The target is the HTH gntR-type domain of the transcriptional regulator GgaR from Escherichia coli.

Target sequence: TPLYIKFAETVKNAVRSGVLEHGNILPGERDLSQLTGVSRITVRKAMQALEEEGVVTRSRGYGTQINNI

Starting antibody Fv, with heavy (H:) and light (L:) chains each numbered sequentially: VH: QVQLVESGGGVVRPGRSLRLSCAASGFTFSSYSMNWVRQAPGKGLEWVAYIGYDGSRKYYRDSVKGRFTISRDDSKNTLYLQMNSLRTEDTAVYYCARFPRGLVLPPNDDYDKDVWGLGTTVTVSS VL: DIVMTQSPLSLSVTPGEPASISCRSSQSLFDGNVFILLDWYLQKPGHSPQLLIYLVSKRFSGVPDRFSGSGSGTEYTLKISRVEAEDVGVYYCMQKSPWPRTFGQGTKLEIK

The predicted pose of the binder on its target:
Amino acid sequence: TPLYIKFAETVKNAVRSGVLEHGNILPGERDLSQLTGVSRITVRKAMQALEEEGVVTRSRGYGTQINNI
Amino acid sequence: QVQLVESGGGVVRPGRSLRLSCAASGFTFSSYSMNWVRQAPGKGLEWVAYIGYDGSRKYYRDSVKGRFTISRDDSKNTLYLQMNSLRTEDTAVYYCARFPRGLVLPPNDDYDKDVWGLGTTVTVSS
Amino acid sequence: DIVMTQSPLSLSVTPGEPASISCRSSQSLFDGNVFILLDWYLQKPGHSPQLLIYLVSKRFSGVPDRFSGSGSGTEYTLKISRVEAEDVGVYYCMQKSPWPRTFGQGTKLEIK
């Protein structure tokens, strides 16, 4: 399983359990890479996949927000 | 100003019940998940319970599971903790708390800061 | 449950000198989580706790830059580069990312 898919699944599991909630704002890609130890390219792919699935929305100037799912 | 005010504490014998209330003001209560945290005399902080912003998720520390029920009434901006079958080890100051929502936010600190009440004291003794 | 163990439990510091407080988790906080949701709180005498650091290393708004946080895996550290009299109180780490949420036992900081 590609690492960006495992990353995206981890985010979705956090949302399902309530660790991350609707309206939470995620750190940006550079901060996420630093916090997790995952390459910035992998983080970008994971965030793009999450956005395509409707799990997050990118908000200009305010970062990436967890959607209601 | 953002504020949380607890009430409902008291002195009771083991096996009895108490209901704590936490009145919220100065923020959109229905947008925030809420927690109860307690502190026994001379001891550290202990997380007790959580309720999600929409009330659908509830989590409890194991030692209170089955005895305590967290709930919220958004029309009254009030958080509750129903405490049944109280034990002497439940003796503590109980705080209601709003933990920060945002992980990385632009500027406004009043809406993102943690908010704690001053606490209400529960004493369970025979 | 994740046990958070703080060290030292008590610390006496001369004003202007540095202080360091560690927090160890009983298992890695990366397991099952993308983010390390580890906070540091200060409870000043007679007050409710207040947030200092979130996400391991992010200073909350209004917190002086003499406070810093670091760590990963099972080891986390709060540092105060120059302790001031207003810094007295009990410091707690808290993990928020597996349920249930758990605090460390606290570190009391006093001025010599």

All the structures and binding effects described here are predicted by computation, and none has been measured.

The first mutant, H:Val104His, is predicted to strengthen binding. The valine, in CDR-H3, only grazes target Ile25 and Tyr62, whereas the histidine rests against target Pro27. Flat rings often pack well against proline, and the longer side chain probably reaches a surface that valine cannot. This mutant becomes the parent sequence.

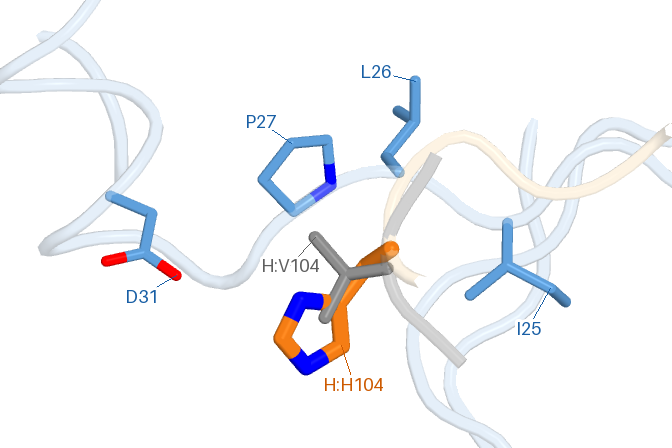
H:Val104His with target Ile25, Leu26, Pro27 and Asp31, showing the old side chain in gray, the new one in orange and the target in blue. Each close-up shows one of several predicted models, with close polar atoms joined by dashes; only those that persist from model to model count as bonds in the text.

Combining H:Arg57Asn with L:Trp99Phe gives a poorer predicted binder. In the parent sequence, the CDR-H2 arginine hydrogen-bonds to the backbone of target Val15 and Arg16, and the CDR-L3 tryptophan to that of target Ser17. Asparagine has a shorter reach, and phenylalanine has no side-chain donor. Either could matter, but the mutant cannot be placed reliably on the target. Neither change is kept.

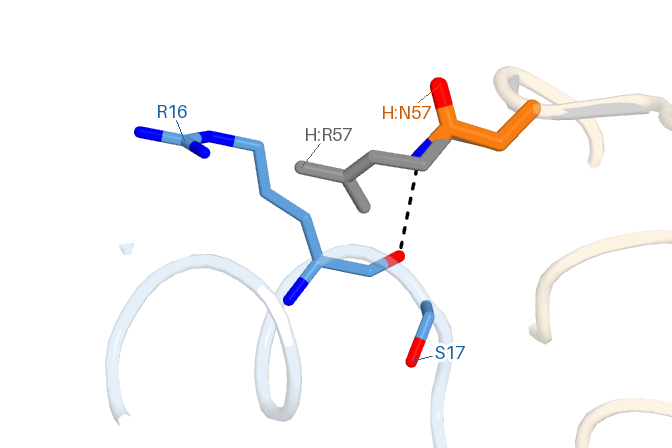
H:Arg57Asn near target Arg16 and Ser17, with the old binder laid onto the new pose.

L:Phe30His together with L:Leu37Tyr, both in CDR-L1, ranks better. Position L:30 gives up its packing against target Thr36, while the tyrosine settles against target Val19, which the leucine hardly reaches. L:Phe35 also gains contact with target Leu35 and Thr36, although losses elsewhere include the salt bridge from L:Lys58 to target Asp31. The added nonpolar packing may outweigh those losses. Both changes enter the parent sequence, with their separate contributions unknown.

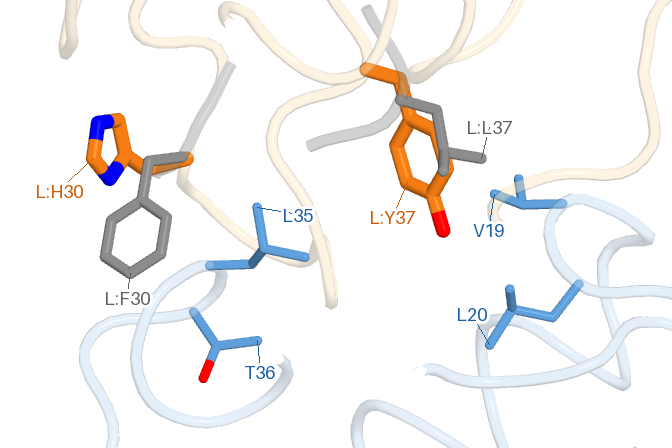
L:Leu37Tyr and L:Phe30His with target Val19, Leu20, Leu35 and Thr36.

The pair H:Leu103Ile and L:Phe35Gln is computed to be strongly unfavorable and is dropped. H:Leu103 lies against target Pro27, and L:Phe35 covers a largely hydrophobic patch of target Leu26, Leu32, Leu35 and Thr36. A polar amide probably suits that patch poorly, and isoleucine's branching near the backbone may disturb CDR-H3. There is no dependable model of the complex to distinguish these possibilities.

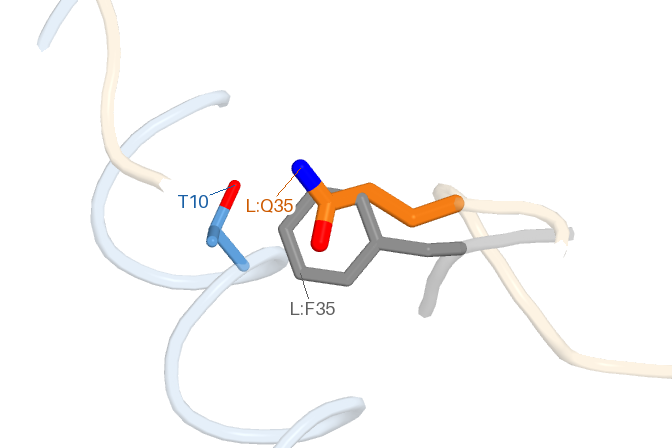
L:Phe35Gln near target Thr10, with the old binder superimposed on the new pose.

L:Phe35Leu alone leaves predicted binding about the same. The leucine still touches target Leu35 and Thr36, but trades Leu26 and Leu32 for Thr10. The antibody shifts, losing the hydrogen bonds from H:Arg57 to the target backbone and gaining one from H:Tyr53 to target His22, among other exchanges. An aromatic ring thus seems dispensable here if the side chain stays hydrophobic. The parent sequence keeps phenylalanine.

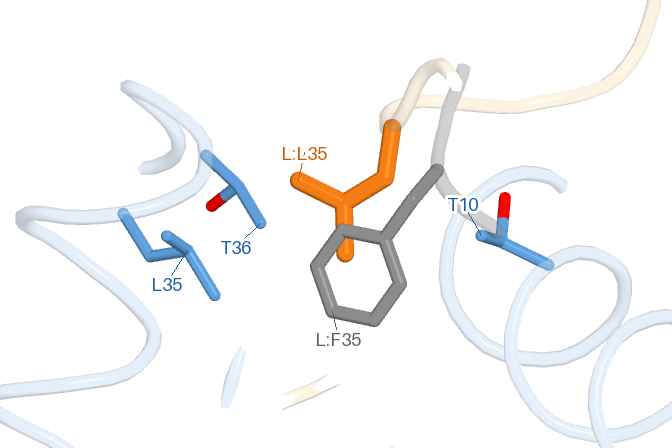
L:Phe35Leu with target Thr10, Leu35 and Thr36, the old binder overlaid on the new pose.

A mutant carrying L:Gly32Asn and L:Asn33Val is inferior by the score and is set aside. Both original residues merely brush target Thr10, and the mutant's placement is uncertain, so contacts do not explain the result. Glycine and asparagine often support tight turns, and replacing them may reshape CDR-L1.

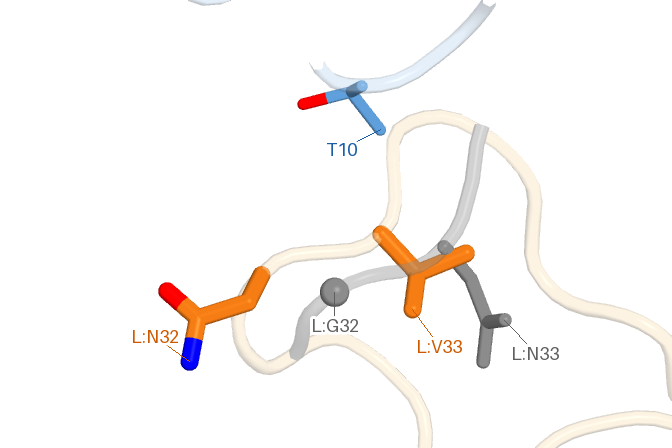
L:Gly32Asn and L:Asn33Val beside target Thr10.

H:His104Gly with L:Tyr37Gln is predicted to weaken binding greatly. In the parent sequence, the histidine now leans on target Ile25 and the tyrosine on target Val19. Glycine removes one side chain entirely, and glutamine replaces the other ring with a flexible polar group. Lost packing is a plausible cause, although no clear bound arrangement emerges. Both rings are retained.

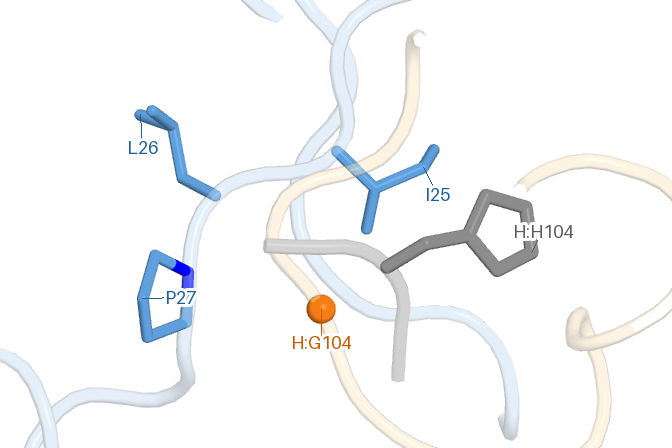
H:His104Gly with target Ile25, Leu26 and Pro27.

The combination of H:Arg57Thr, H:Leu103Ile and H:Tyr111Gln ranks far worse and is not adopted. The arginine normally hydrogen-bonds to the target backbone and lies along target Arg16 to Gly18, the leucine meets target Pro27, and the tyrosine skims target Gly23. The replacements' contacts cannot be assigned with confidence. H:Leu103Ile has now appeared in two large setbacks, which makes it suspect, but it is never the only change.

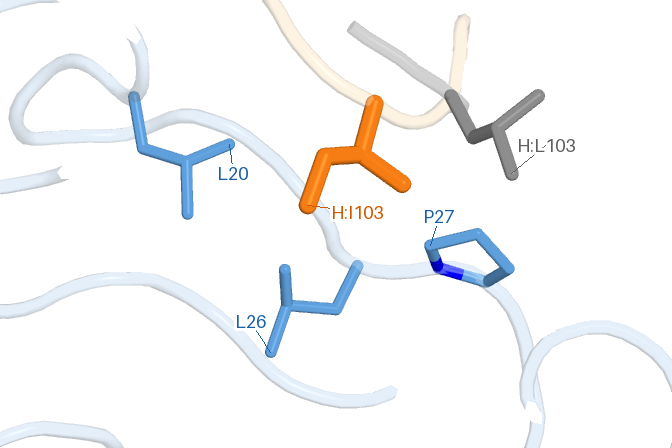
H:Leu103Ile with target Leu20, Leu26 and Pro27, the old binder laid onto the new pose.

With H:Arg101Leu and H:Pro106Met, the antibody is a much poorer predicted binder. The arginine makes only glancing contact with target His22, Gly23 and Asn24, and the proline has no lasting contact, so direct interactions say little about so large a drop. The mutant's binding mode is unresolved. Removing a charge and a rigid proline may alter CDR-H3. The parent sequence stands.

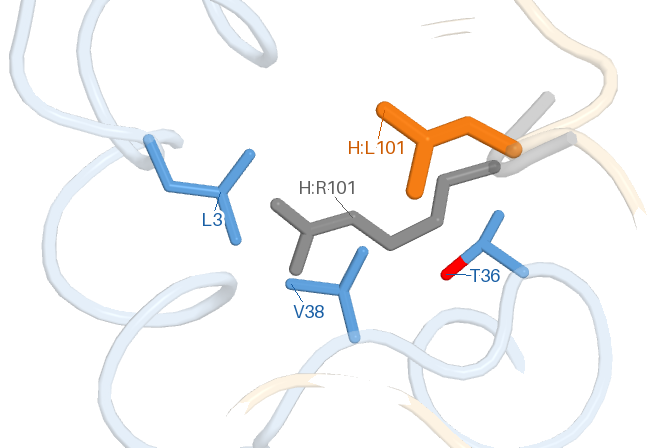
H:Arg101Leu with target Leu3, Thr36 and Val38, the old binder superimposed on the new pose.

H:Leu105Met plus L:Leu55Asp is computed to be unfavorable and is discarded. H:Leu105 has no stable partner on the target, while L:Leu55, in CDR-L2, just reaches target Leu35. A carboxylate beside that hydrophobic residue could be costly to strip of water, but without a trustworthy structure this remains conjecture.

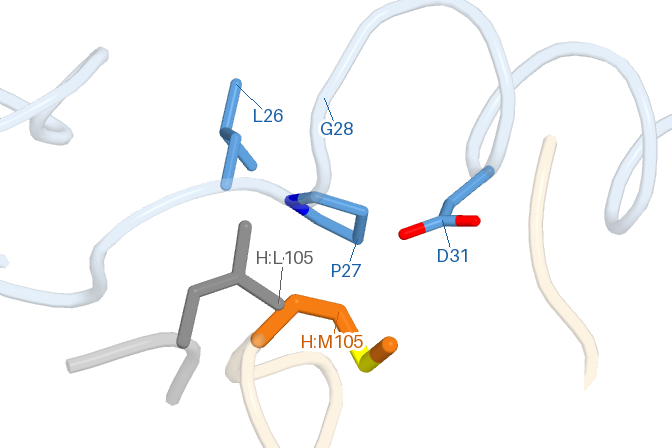
H:Leu105Met with target Leu26, Pro27, Gly28 and Asp31.

Together, H:Arg57Leu, H:Leu105Pro and H:Asn108Asp make a mutant that is superior by the score. The new leucine keeps contact with target Ser17 but gives up the arginine's hydrogen bonds to the backbone of target Val15 and Arg16, so those bonds appear dispensable. Neither CDR-H3 position engages the target steadily, before or after, though proline might stiffen the loop in a useful shape. The contacts do not reveal the source of the gain. All three changes join the parent sequence.

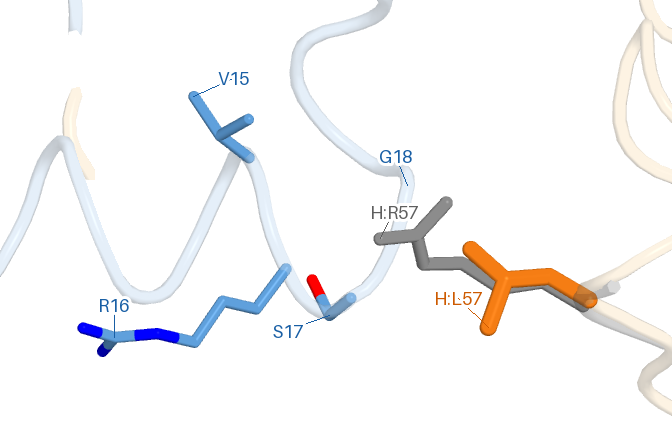
H:Arg57Leu with target Val15, Arg16, Ser17 and Gly18.

The next mutant, with H:Arg101Asn, H:Pro106Ile and L:Tyr37Ser, ranks far worse and is rejected. In the parent sequence, H:Arg101 makes a backbone hydrogen bond to target Asn24, L:Tyr37 covers target Val19, and H:Pro106 has no steady contact. No reliable complex is obtained, but serine is probably too small to replace the tyrosine. Each of these positions also features in an earlier large loss, again alongside other changes.

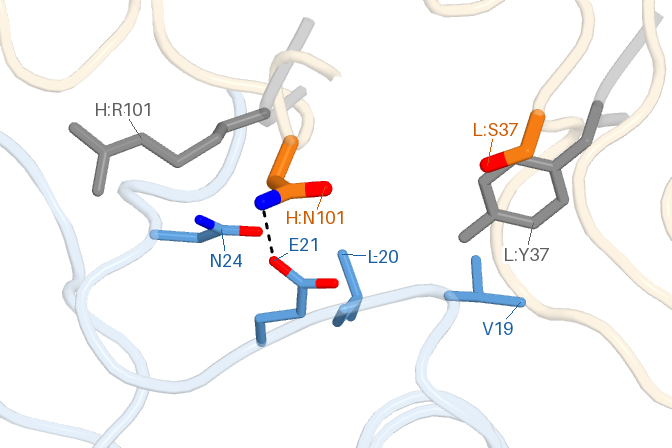
H:Arg101Asn and L:Tyr37Ser with target Val19, Leu20, Glu21 and Asn24.

On its own, H:Leu57Asn is predicted to weaken binding. Like leucine, the asparagine sits against target Ser17, and it adds a hydrogen bond to the backbone of target Arg16. Elsewhere, H:Leu103 gains contact with target Ile25 and Leu26, while L:Val34 loses target Leu20. A new hydrogen bond must repay the cost of taking polar groups out of water, and this one may not. Leucine stays.

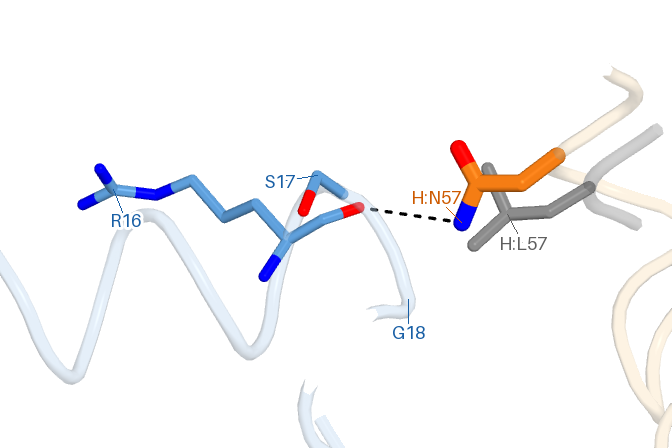
H:Leu57Asn with target Arg16, Ser17 and Gly18.

Pairing H:Pro100Ala with L:Pro98Gln yields a better predicted binder. Neither position holds a contact with the target in either form, so the effect is presumably indirect. H:Arg101 and H:Leu103 now pack against target Asn24, and H:Tyr59 against target Ser17, while L:Val34 loses target Leu20 and L:Ser97 loses target Val19. Removing the prolines may let CDR-H3 and CDR-L3 settle differently. Both changes are carried forward.

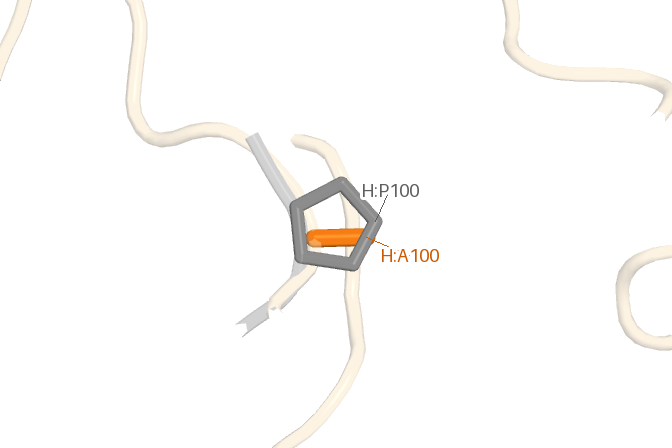
H:Pro100Ala, with no target residue close enough to be drawn.

H:Leu57Arg, H:His104Ile and H:Asp108Asn in combination are computed to be strongly unfavorable. The restored arginine recovers its hydrogen bonds to the backbone of target Val15 and Arg16, and position H:108 still has no steady contact. The isoleucine meets target Leu20 and Asn24 instead of the histidine's partners, Ile25 and Pro27. The antibody shifts, and H:Tyr59 loses its hold on target Ser17. Losing the histidine may drive this, but the two reversions could contribute. None of the changes is kept.

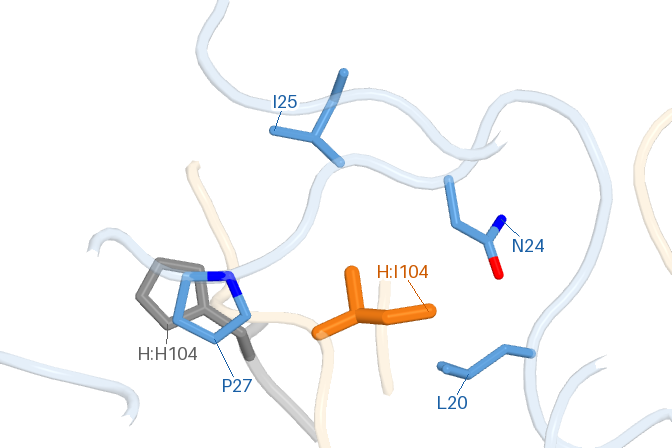
H:His104Ile with target Leu20, Asn24, Ile25 and Pro27, the old binder overlaid on the new pose.

The best design overall carries H:Arg57Leu, H:Pro100Ala, H:Val104His, H:Leu105Pro, H:Asn108Asp, L:Phe30His, L:Leu37Tyr and L:Pro98Gln. It ranks far better than the starting antibody, and its interface is predicted with moderate confidence.

Final sequence: VH: QVQLVESGGGVVRPGRSLRLSCAASGFTFSSYSMNWVRQAPGKGLEWVAYIGYDGSLKYYRDSVKGRFTISRDDSKNTLYLQMNSLRTEDTAVYYCARFARGLHPPPDDDYDKDVWGLGTTVTVSS VL: DIVMTQSPLSLSVTPGEPASISCRSSQSLHDGNVFIYLDWYLQKPGHSPQLLIYLVSKRFSGVPDRFSGSGSGTEYTLKISRVEAEDVGVYYCMQKSQWPRTFGQGTKLEIK

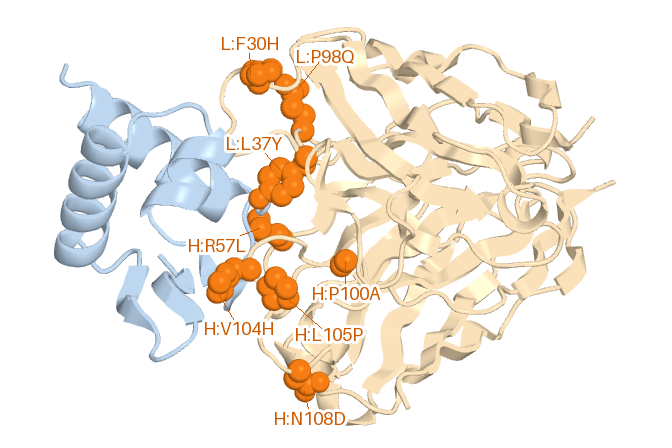
The final complex, with the target in pale blue, the binder in pale orange and the side chains that differ from the start as orange spheres.

Against this target, the predictions favor covering hydrophobic surface with nonpolar or aromatic side chains. L:Val34 meets target Phe7, Thr10 and Val11, and L:Tyr37 and L:Trp99 meet target Val19. Position L:35 suits a bulky hydrophobic residue, phenylalanine or leucine, facing target Leu35 and Thr36. The clearest preferences, each supported by a single change, are histidine over valine at H:104, beside target Ile25 and Pro27, and leucine over asparagine at H:57.

Polar contacts complete the modelled interface, though none is tested in isolation. Target Glu21 takes hydrogen bonds from H:Ser33 and H:Tyr50 and forms a salt bridge with L:Arg101. H:Tyr59 and L:Trp99 bond to the backbone of target Ser17, H:Tyr111 to that of target Gly23, and H:Tyr53 to target Asn68.

With less certainty, because the changes come in groups, the predictions favor replacing the prolines at H:100 and L:98. They disfavor nonaromatic polar residues at L:35 and L:37, aspartate at L:55, isoleucine at H:103, glycine or isoleucine at H:104, and replacing the pairs H:Arg101 and H:Pro106 or L:Gly32 and L:Asn33. Overall, they appear to reward packing and a suitable loop shape more than extra hydrogen bonds from H:57.